Target, an MGMT family protein from a Candidatus Pacearchaeota archaeon: MELKQKIYSKLKQVPKGKVITYKELAKSVDSKAYRFVGQCMAQNTNLENIPCYKVVKSDGQIGEYSGREGVKGKIKLLERDGVKIIDGKVDLEKFGWSFR

Starting antibody Fv: VH: QVQLVQSGAEVQKPGASVKVSCKASGYTFGSVFINWVRQATGQGLEWMGWMILNVPATGYAQKFQGRVTLTRNTSISTAYMELTSLRSEDTAVYYCATETWDPRTKVSYFAYWGQGTLVTVSS VL: DIQLTQSPSSLSASVGDSVTITCRASQGISNYLAWYQQRPGKVPEVLIYAASTLHSGVPSRFSGSGSGTDFTLTISSLQPEDVATYYCQKSLNNLFTFGQGTRLEIK

Modelled complex:
Amino acid sequence: MELKQKIYSKLKQVPKGKVITYKELAKSVDSKAYRFVGQCMAQNTNLENIPCYKVVKSDGQIGEYSGREGVKGKIKLLERDGVKIIDGKVDLEKFGWSFR
Amino acid sequence: QVQLVQSGAEVQKPGASVKVSCKASGYTFGSVFINWVRQATGQGLEWMGWMILNVPATGYAQKFQGRVTLTRNTSISTAYMELTSLRSEDTAVYYCATETWDPRTKVSYFAYWGQGTLVTVSS
Amino acid sequence: DIQLTQSPSSLSASVGDSVTITCRASQGISNYLAWYQQRPGKVPEVLIYAASTLHSGVPSRFSGSGSGTDFTLTISSLQPEDVATYYCQKSLNNLFTFGQGTRLEIK
Repeated sequence: MELKQKIYSKLKQVPKGKVITYKELAKSVDSKAYRFVGQCMAQNTNLENIPCYKVVKSDGQIGEYSGREGVKGKIKLLERDGVKIIDGKVDLEKFGWSFR
Repeated sequence: QVQLVQSGAEVQKPGASVKVSCKASGYTFGSVFINWVRQATGQGLEWMGWMILNVPATGYAQKFQGRVTLTRNTSISTAYMELTSLRSEDTAVYYCATETWDPRTKVSYFAYWGQGTLVTVSS
Repeated sequence: DIQLTQSPSSLSASVGDSVTITCRASQGISNYLAWYQQRPGKVPEVLIYAASTLHSGVPSRFSGSGSGTDFTLTISSLQPEDVATYYCQKSLNNLFTFGQGTRLEIK
């Protein structure tokens, strides 16, 4: 299985109401290439089934979103799922997901 | 229930600038999406741009690119619209409105509107 | 840029009539269309979003239909308080555009 497909498969396992950092997603597939994870999110052509809106920066910042409304759409999807956003950041202690 | 309260009417000369404020209250949790819309007397509604109160992101209508700046002060829950190089055709009522997104339909609409701010540009 | 054209620009009708206002988009906008009512001297209020979804608290005599480029707002059994200007609005791609408005009067 190619690294990109492993990343998408792991991302699908992040529960509703949780987020994952680029770093944690990379670690879940035994990689340190979190920039490549970012490229995979930007290249996601299956936004309905691969929830790249759940991927945030290591400090909890929302970051960019390749979906229809950009960062606005990302915020809407996260808040729909019950993720709280304060000053553009998610509290990773409360909402962060780790596979380990 | 969200409420939007705008600053008072303004009279400006051509070439000047105006800054209209919009204070949001009554929201609980979540982001507040603010859109700015103007209406000249006897005319239709004209969308100017959007901003997010708690995230530094904006978007502008092409017509207003370079003349409109949307800013915020999150500590007092206030959005600002500044329009520069004023002309007589900028005389209008300026509204702020919240953008509500329906997660079922995934469509946005403007649910709550401020009372409007009349800006008059005359020499 | 997508333009919205409303028809008619104005109309006059009697209490109890059924009236129809149309909105045509220059390009397909799926169901990303809302209808607003602006009564004289008042701020705009949303009536319908997603082409046909009635906003909470809006009387059921208001209905919307259409998809793509052609949309209608229907007011059945017109009431005196329905005197207003009606606007369609597209929301596709985080760009908002209003139609030019349709002024409704009671004769």

The target's site is a helical stretch bearing Lys72, Ile75, Lys76, Glu79 and Arg80, flanked by loops carrying Arg68, Glu69 and Ile85 to Gly88. Numbering is sequential along each chain, not by an antibody scheme. All structures and binding outcomes here are computed estimates; none has been measured.

## Mutant 1

Heavy-chain Gly30Gln replaces a CDR-H1 glycine that grazes target Glu79. The mutant underperforms the start by far in silico. No reliable pose emerges; perhaps a long side chain fits poorly here.

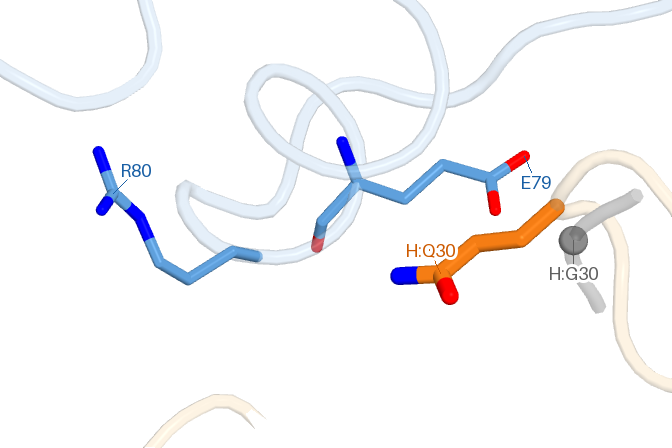
Heavy-chain Gly30Gln overlaid on the earlier pose near Glu79 and Arg80, with the old side chain gray, the new orange and target residues blue. Here and below, any dashes link polar atoms that lie close in one sampled model; some don't hold up in repeat predictions, and the text doesn't count them.

## Mutant 2

Heavy-chain Trp101Gln + light-chain Asn93Ile replaces a CDR-H3 ring lying against target Lys76 and Arg80, and an asparagine brushing Arg68. The pair underperforms in silico. Its placement is uncertain, but glutamine probably cannot cover those long side chains as tryptophan does.

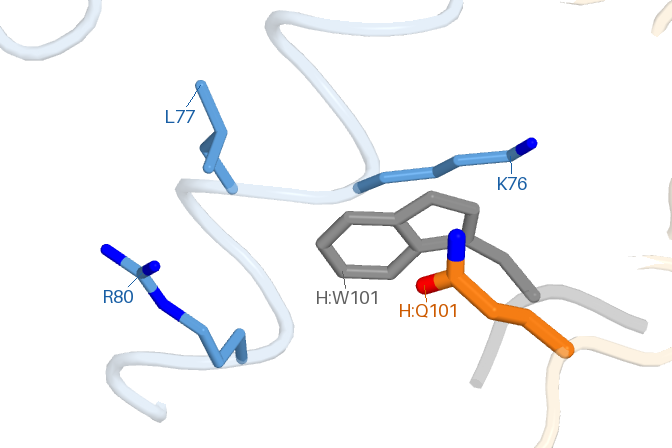
Heavy-chain Trp101Gln near target Lys76, Leu77 and Arg80.

## Mutant 3

Heavy-chain Phe29Tyr + Phe33Trp + Val55Ala accompanies light-chain Asn94Tyr. Phe29 touches target Lys84; Phe33, Lys72, Ile75 and Lys76; Val55, Ile75 and Gly88. Asn94 meets Glu69 and hydrogen-bonds to Lys72. In silico, this combination underperforms badly. Without a dependable pose, no replacement can be singled out.

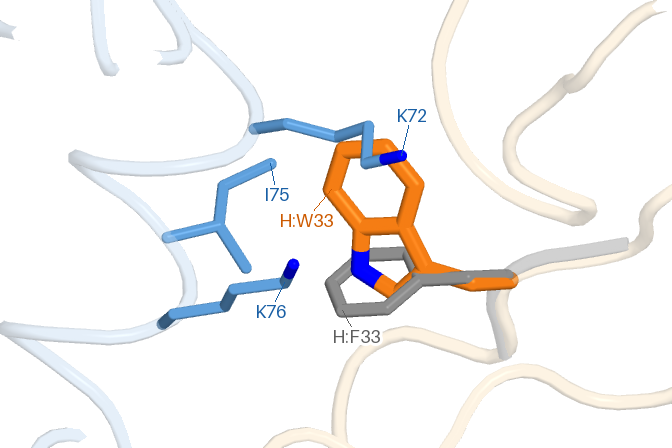
Heavy-chain Phe33Trp overlaid on the earlier pose by target Lys72, Ile75 and Lys76.

## Mutant 4

Light-chain Tyr32Ile + Asn94Val replaces residues that hydrogen-bond to target Arg68 and Lys72, respectively. This mutant outperforms the start in silico and becomes the running best. Ile32 only grazes Arg68, while Val94 rests against Glu69. The hydrogen bonds seem dispensable, though the contacts do not explain the gain.

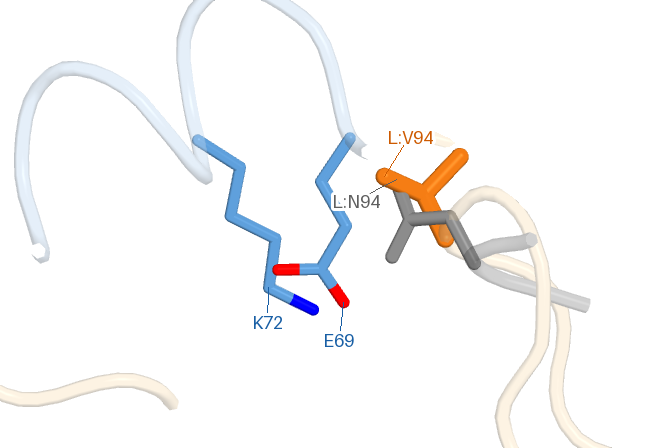
Light-chain Asn94Val beside target Glu69 and Lys72.

## Mutant 5

In heavy-chain Phe33Leu + Asn54Tyr + Pro56Thr + Glu99Tyr, Phe33 lies on the target helix, Asn54 bonds backbone to backbone with Asp87, Pro56 has no lasting contact, and Glu99 forms salt bridges with Lys72 and Lys76. The result heavily underperforms the running best in silico. Its pose is unresolved; leaving the lysines without a counter-charge is one plausible cause.

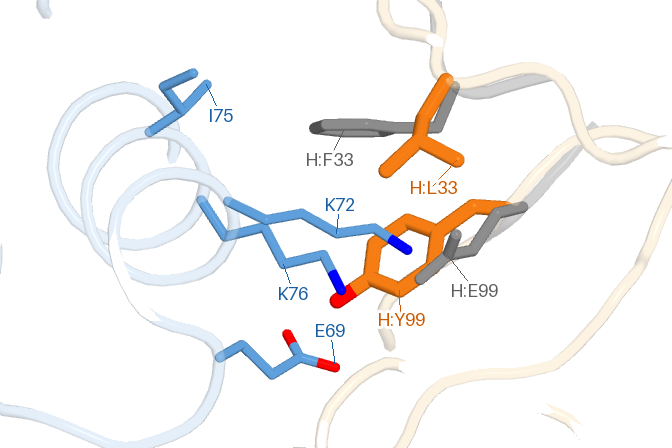
Heavy-chain Glu99Tyr + Phe33Leu overlaid on the earlier pose by target Lys72, Ile75 and Lys76.

## Mutant 6

Heavy-chain Phe33Asp + Ile52Leu joins light-chain Asn93Ser + Val94Pro. Besides the ring on the helix, this replaces Ile52, brushing target Ile75; Asn93, brushing Arg68; and Val94, against Glu69. The mutant underperforms severely in silico. No convincing pose forms, possibly because aspartate puts charge against nonpolar Ile75.

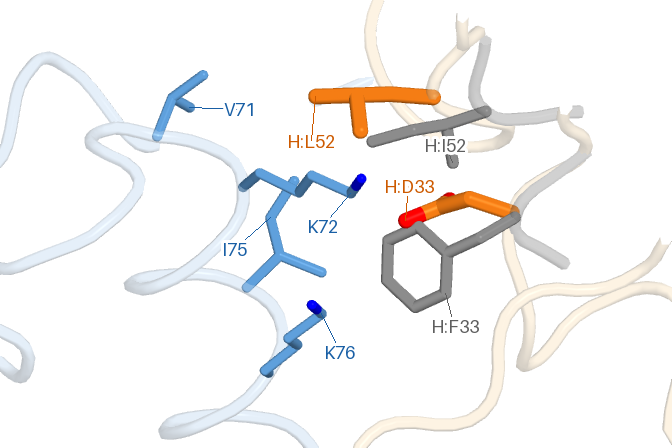
Heavy-chain Phe33Asp + Ile52Leu overlaid on the earlier pose by target Lys72, Ile75 and Lys76.

## Mutant 7

Heavy-chain Val55Asn + Trp101Asn changes the valine against target Ile75 and Gly88, and the tryptophan covering Lys76, Leu77 and Arg80. In silico it underperforms by a wide margin. The pose is uncertain, but small amides likely substitute poorly for both hydrophobic surfaces.

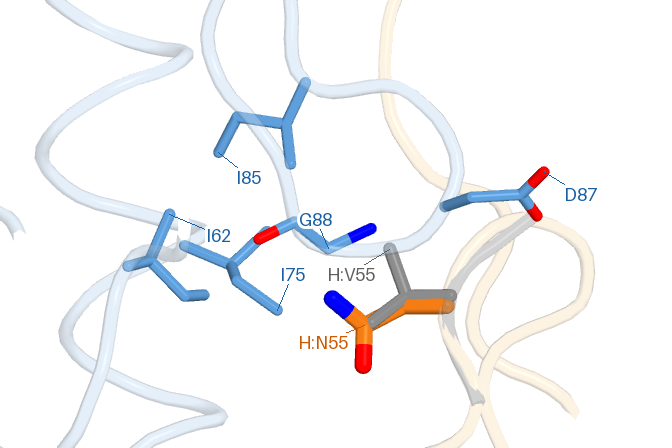
Heavy-chain Val55Asn near target Ile75, Ile85 and Gly88.

## Mutant 8

Heavy-chain Ser31Pro + Asn54Gln alters a serine that hydrogen-bonds to target Glu79 through side chain and backbone, and the asparagine bonded to Asp87. The pair greatly underperforms in silico and lacks a trustworthy pose. Proline has neither hydroxyl nor backbone NH, so it probably cannot hold Glu79.

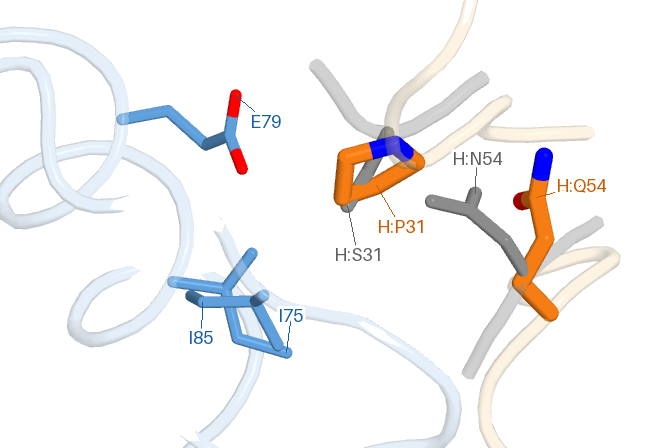
Heavy-chain Ser31Pro + Asn54Gln near target Ile75, Glu79 and Ile85.

## Mutant 9

Heavy-chain Glu99Trp + Ser108Gln replaces the acid pairing with target Lys72 and Lys76, and a serine hydrogen-bonded to Lys76. This mutant underperforms sharply in silico. It cannot be placed reliably; lost charge pairing and added bulk may both contribute.

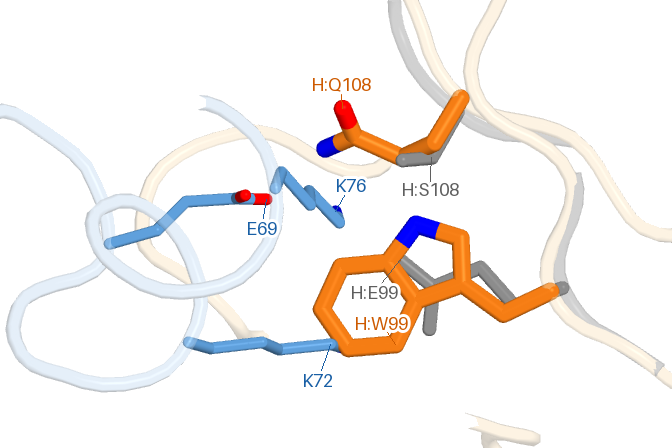
Heavy-chain Glu99Trp + Ser108Gln overlaid on the earlier pose by target Glu69, Lys72 and Lys76.

## Mutant 10

Heavy-chain Gly30Arg + Val55Pro changes the glycine near target Glu79 and the valine against Ile75 and Gly88. Despite offering Glu79 an opposite charge, it underperforms by far in silico. With no settled pose, arginine's length and proline's rigid backbone both remain suspects.

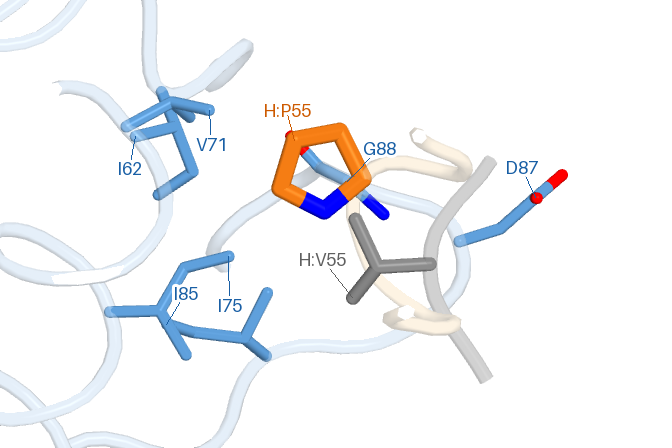
Heavy-chain Val55Pro overlaid on the earlier pose by target Ile75, Ile85 and Gly88.

## Mutant 11

Heavy-chain Ile52Phe + Glu99Asp enlarges a residue skimming target Ile75 and shortens the acid serving Lys72 and Lys76. In silico, the pair underperforms badly and yields no reliable pose. Aspartate may be too short to reach the lysines, or phenylalanine may crowd the helix.

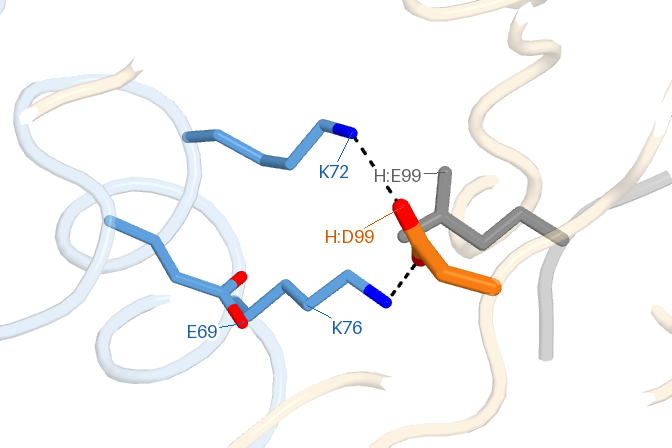
Heavy-chain Glu99Asp near target Glu69, Lys72 and Lys76.

## Mutant 12

Heavy-chain Ile52Leu + Ser108Phe changes the same isoleucine and the serine bonded to target Lys76. The mutant underperforms in silico. Leu52 still skims Ile75, while Phe108 lies against Glu69, Lys72 and Lys76, its backbone bonding to Glu69. The pose shifts, and heavy-chain Phe33 and Val55 lose their packing against Ile75, which may outweigh the new contacts.

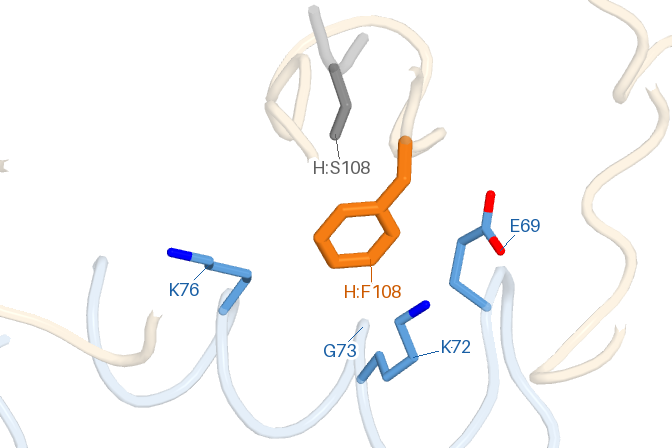
Heavy-chain Ser108Phe among target Glu69, Lys72 and Lys76.

## Mutant 13

In heavy-chain Gly30Asp + Asn54Gln + Ala57Leu + Lys106Arg, Gly30 grazes target Glu79, Ala57 has no steady partner, and Asn54 and Lys106 make backbone hydrogen bonds to Asp87 and Arg68. Together they outperform the running best in silico, and all are carried forward.

Asp30 rests against Glu79 and Arg106 nears Arg80, despite like charges. Gln54 only brushes Asp87 and Gly88, and Leu57 reaches Val71. Heavy-chain Thr105 and Ser108 gain hydrogen bonds to Arg68 and Glu69, perhaps offsetting packing lost at heavy-chain Val55 and Pro103 and light-chain Val94. No single replacement can be credited, but Gln54's presence makes proline the likelier problem in mutant 8.

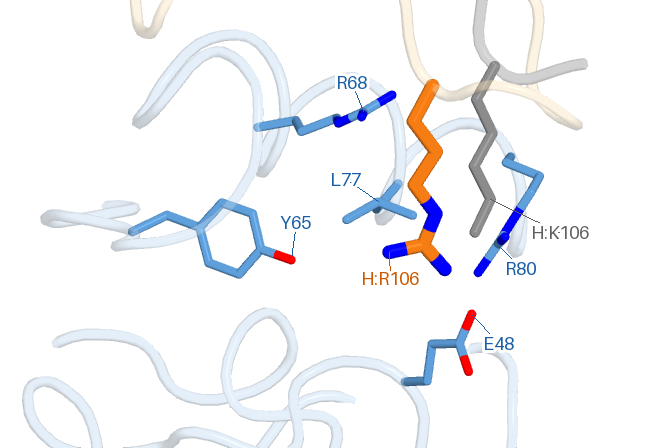
Heavy-chain Lys106Arg near target Arg68, Leu77 and Arg80.

## Mutant 14

Heavy-chain Phe33Tyr + Glu99Asp + Thr105Ser comes with light-chain Ser30Ala. Phe33 and Glu99 engage the target's helix lysines, while Thr105's backbone and Ser30 hydrogen-bond to Arg68. Modest as each change looks, the mutant underperforms severely in silico. Its pose is unresolved; the shortened acid, shared with mutant 11, is a possible cause.

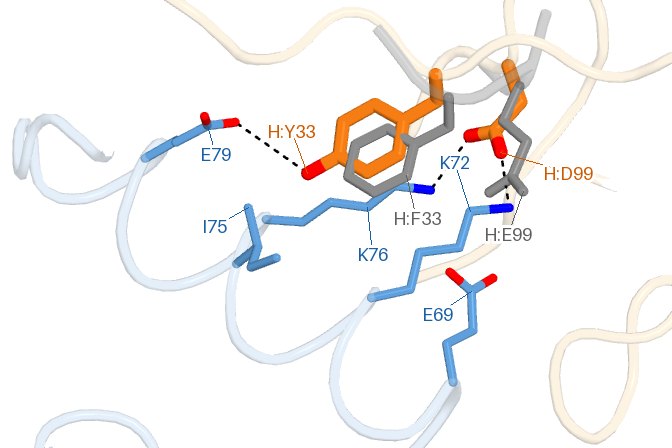
Heavy-chain Phe33Tyr + Glu99Asp near target Lys72, Ile75 and Lys76.

## Mutant 15

Heavy-chain Trp101His + light-chain Asn93Arg replaces the ring across target Lys76, Leu77 and Arg80, and an asparagine now grazing Glu69. In silico it underperforms greatly. His101 keeps only Lys76, Arg93 merely skims the loop around Glu69, and heavy-chain Leu57 loses Val71. The smaller ring probably covers too little of the helix.

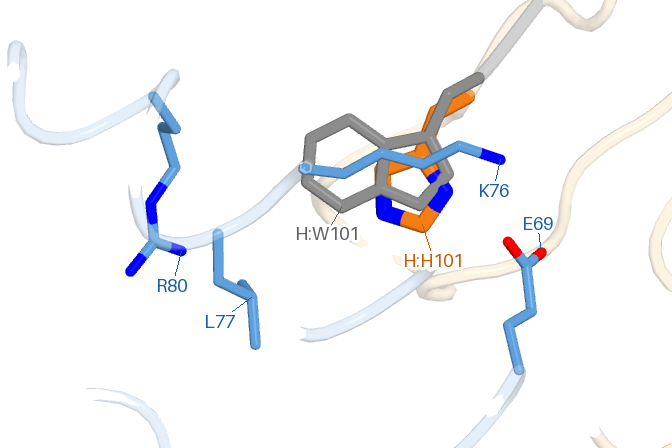
Heavy-chain Trp101His by target Lys76, Leu77 and Arg80.

## Mutant 16

Light-chain Leu92Tyr changes a CDR-L3 residue with no steady target contact. It outperforms the running best in silico and takes its place. Tyr92 makes no lasting contact either, but neighboring Asn93 gains a hydrogen bond to target Gly70's backbone, and Val94's backbone bonds to Lys72. Tyrosine may help by positioning its loop.

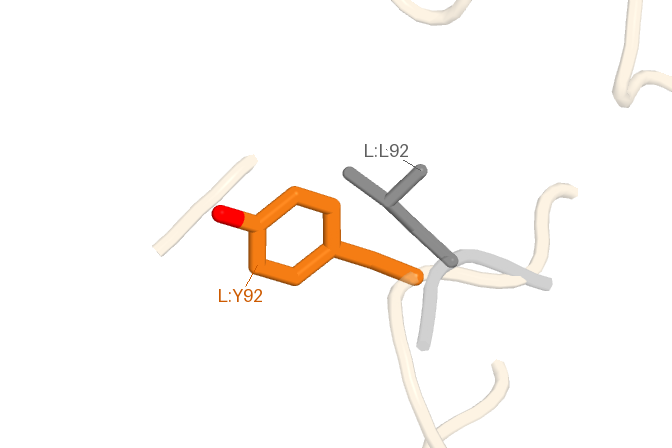
Light-chain Leu92Tyr, with no target residue close enough to draw.

## Mutant 17

Heavy-chain Asp30Glu + Phe33Trp + Pro56Val + Arg106Met replaces residues resting against target Glu79, the helix around Ile75, Asp87 and Leu77, respectively. The combination underperforms by far in silico. Trp33 keeps phenylalanine's partners, but Glu30 and Val56 disengage, and Met106 only brushes Arg68 and Leu77. Heavy-chain Thr105 and Ser108 lose their bonds to Arg68 and Glu69, suggesting a looser CDR-H3.

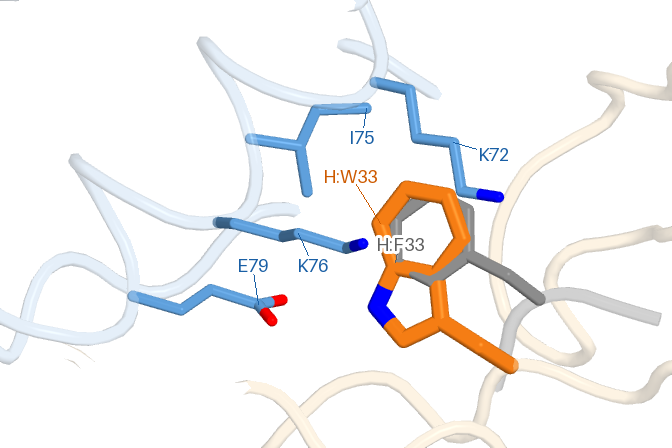
Heavy-chain Phe33Trp by target Lys72, Ile75 and Lys76.

## Mutant 18

Heavy-chain Phe29Gly + Val55Ile changes a phenylalanine now lacking steady target contact and a valine that only grazes Ile85 and Gly88. In silico the pair outperforms the running best, and both are kept. Gly29 stays unengaged, while Ile55 nestles against target Ile75 and Ile85, although heavy-chain Leu57 loses Val71. The larger side chain plausibly fills this hydrophobic patch, but its effect is not isolated.

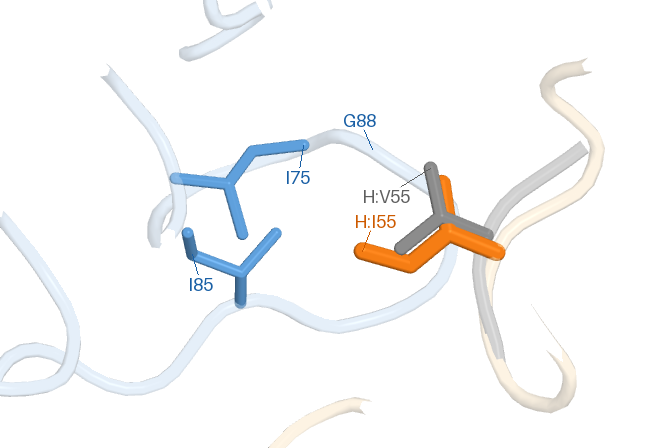
Heavy-chain Val55Ile by target Ile75, Ile85 and Gly88.

## The resulting design

Mutant 18 is the overall best. It carries the replacements of mutants 4, 13, 16 and 18, and far outperforms the start in silico, with a confidently modelled interface.

Final sequence: VH: QVQLVQSGAEVQKPGASVKVSCKASGYTGDSVFINWVRQATGQGLEWMGWMILQIPLTGYAQKFQGRVTLTRNTSISTAYMELTSLRSEDTAVYYCATETWDPRTRVSYFAYWGQGTLVTVSS VL: DIQLTQSPSSLSASVGDSVTITCRASQGISNILAWYQQRPGKVPEVLIYAASTLHSGVPSRFSGSGSGTDFTLTISSLQPEDVATYYCQKSYNVLFTFGQGTRLEIK

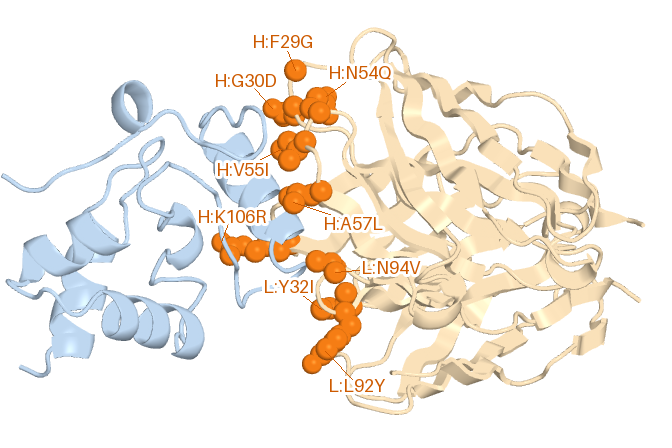
The final complex, target pale blue and binder pale orange, with side chains that differ from the start as orange spheres.

The predictions favor a heavy chain that grips the target helix: Phe33 across Lys72, Ile75 and Lys76, Trp50 against Lys72, and the broad ring of Trp101 over Lys76, Leu77 and Arg80. They favor full-length glutamate at 99 for the lysines, small hydrogen-bonding serines at 31 for Glu79 and at 108 for Glu69 and Lys76, and a branched hydrophobic residue at 55 for Ile75 and Ile85. In the light chain, Ser30, Asn31 and Ile32 meet Arg68, while Tyr92 appears to help CDR-L3 bond to Gly70 and Lys72.

The predictions disfavor replacing heavy-chain Phe33 or Glu99, shrinking Trp101, placing proline at 31 or 55, and long side chains at 30. Most of these warnings come from combined replacements, often without a reliable pose, so each is tentative.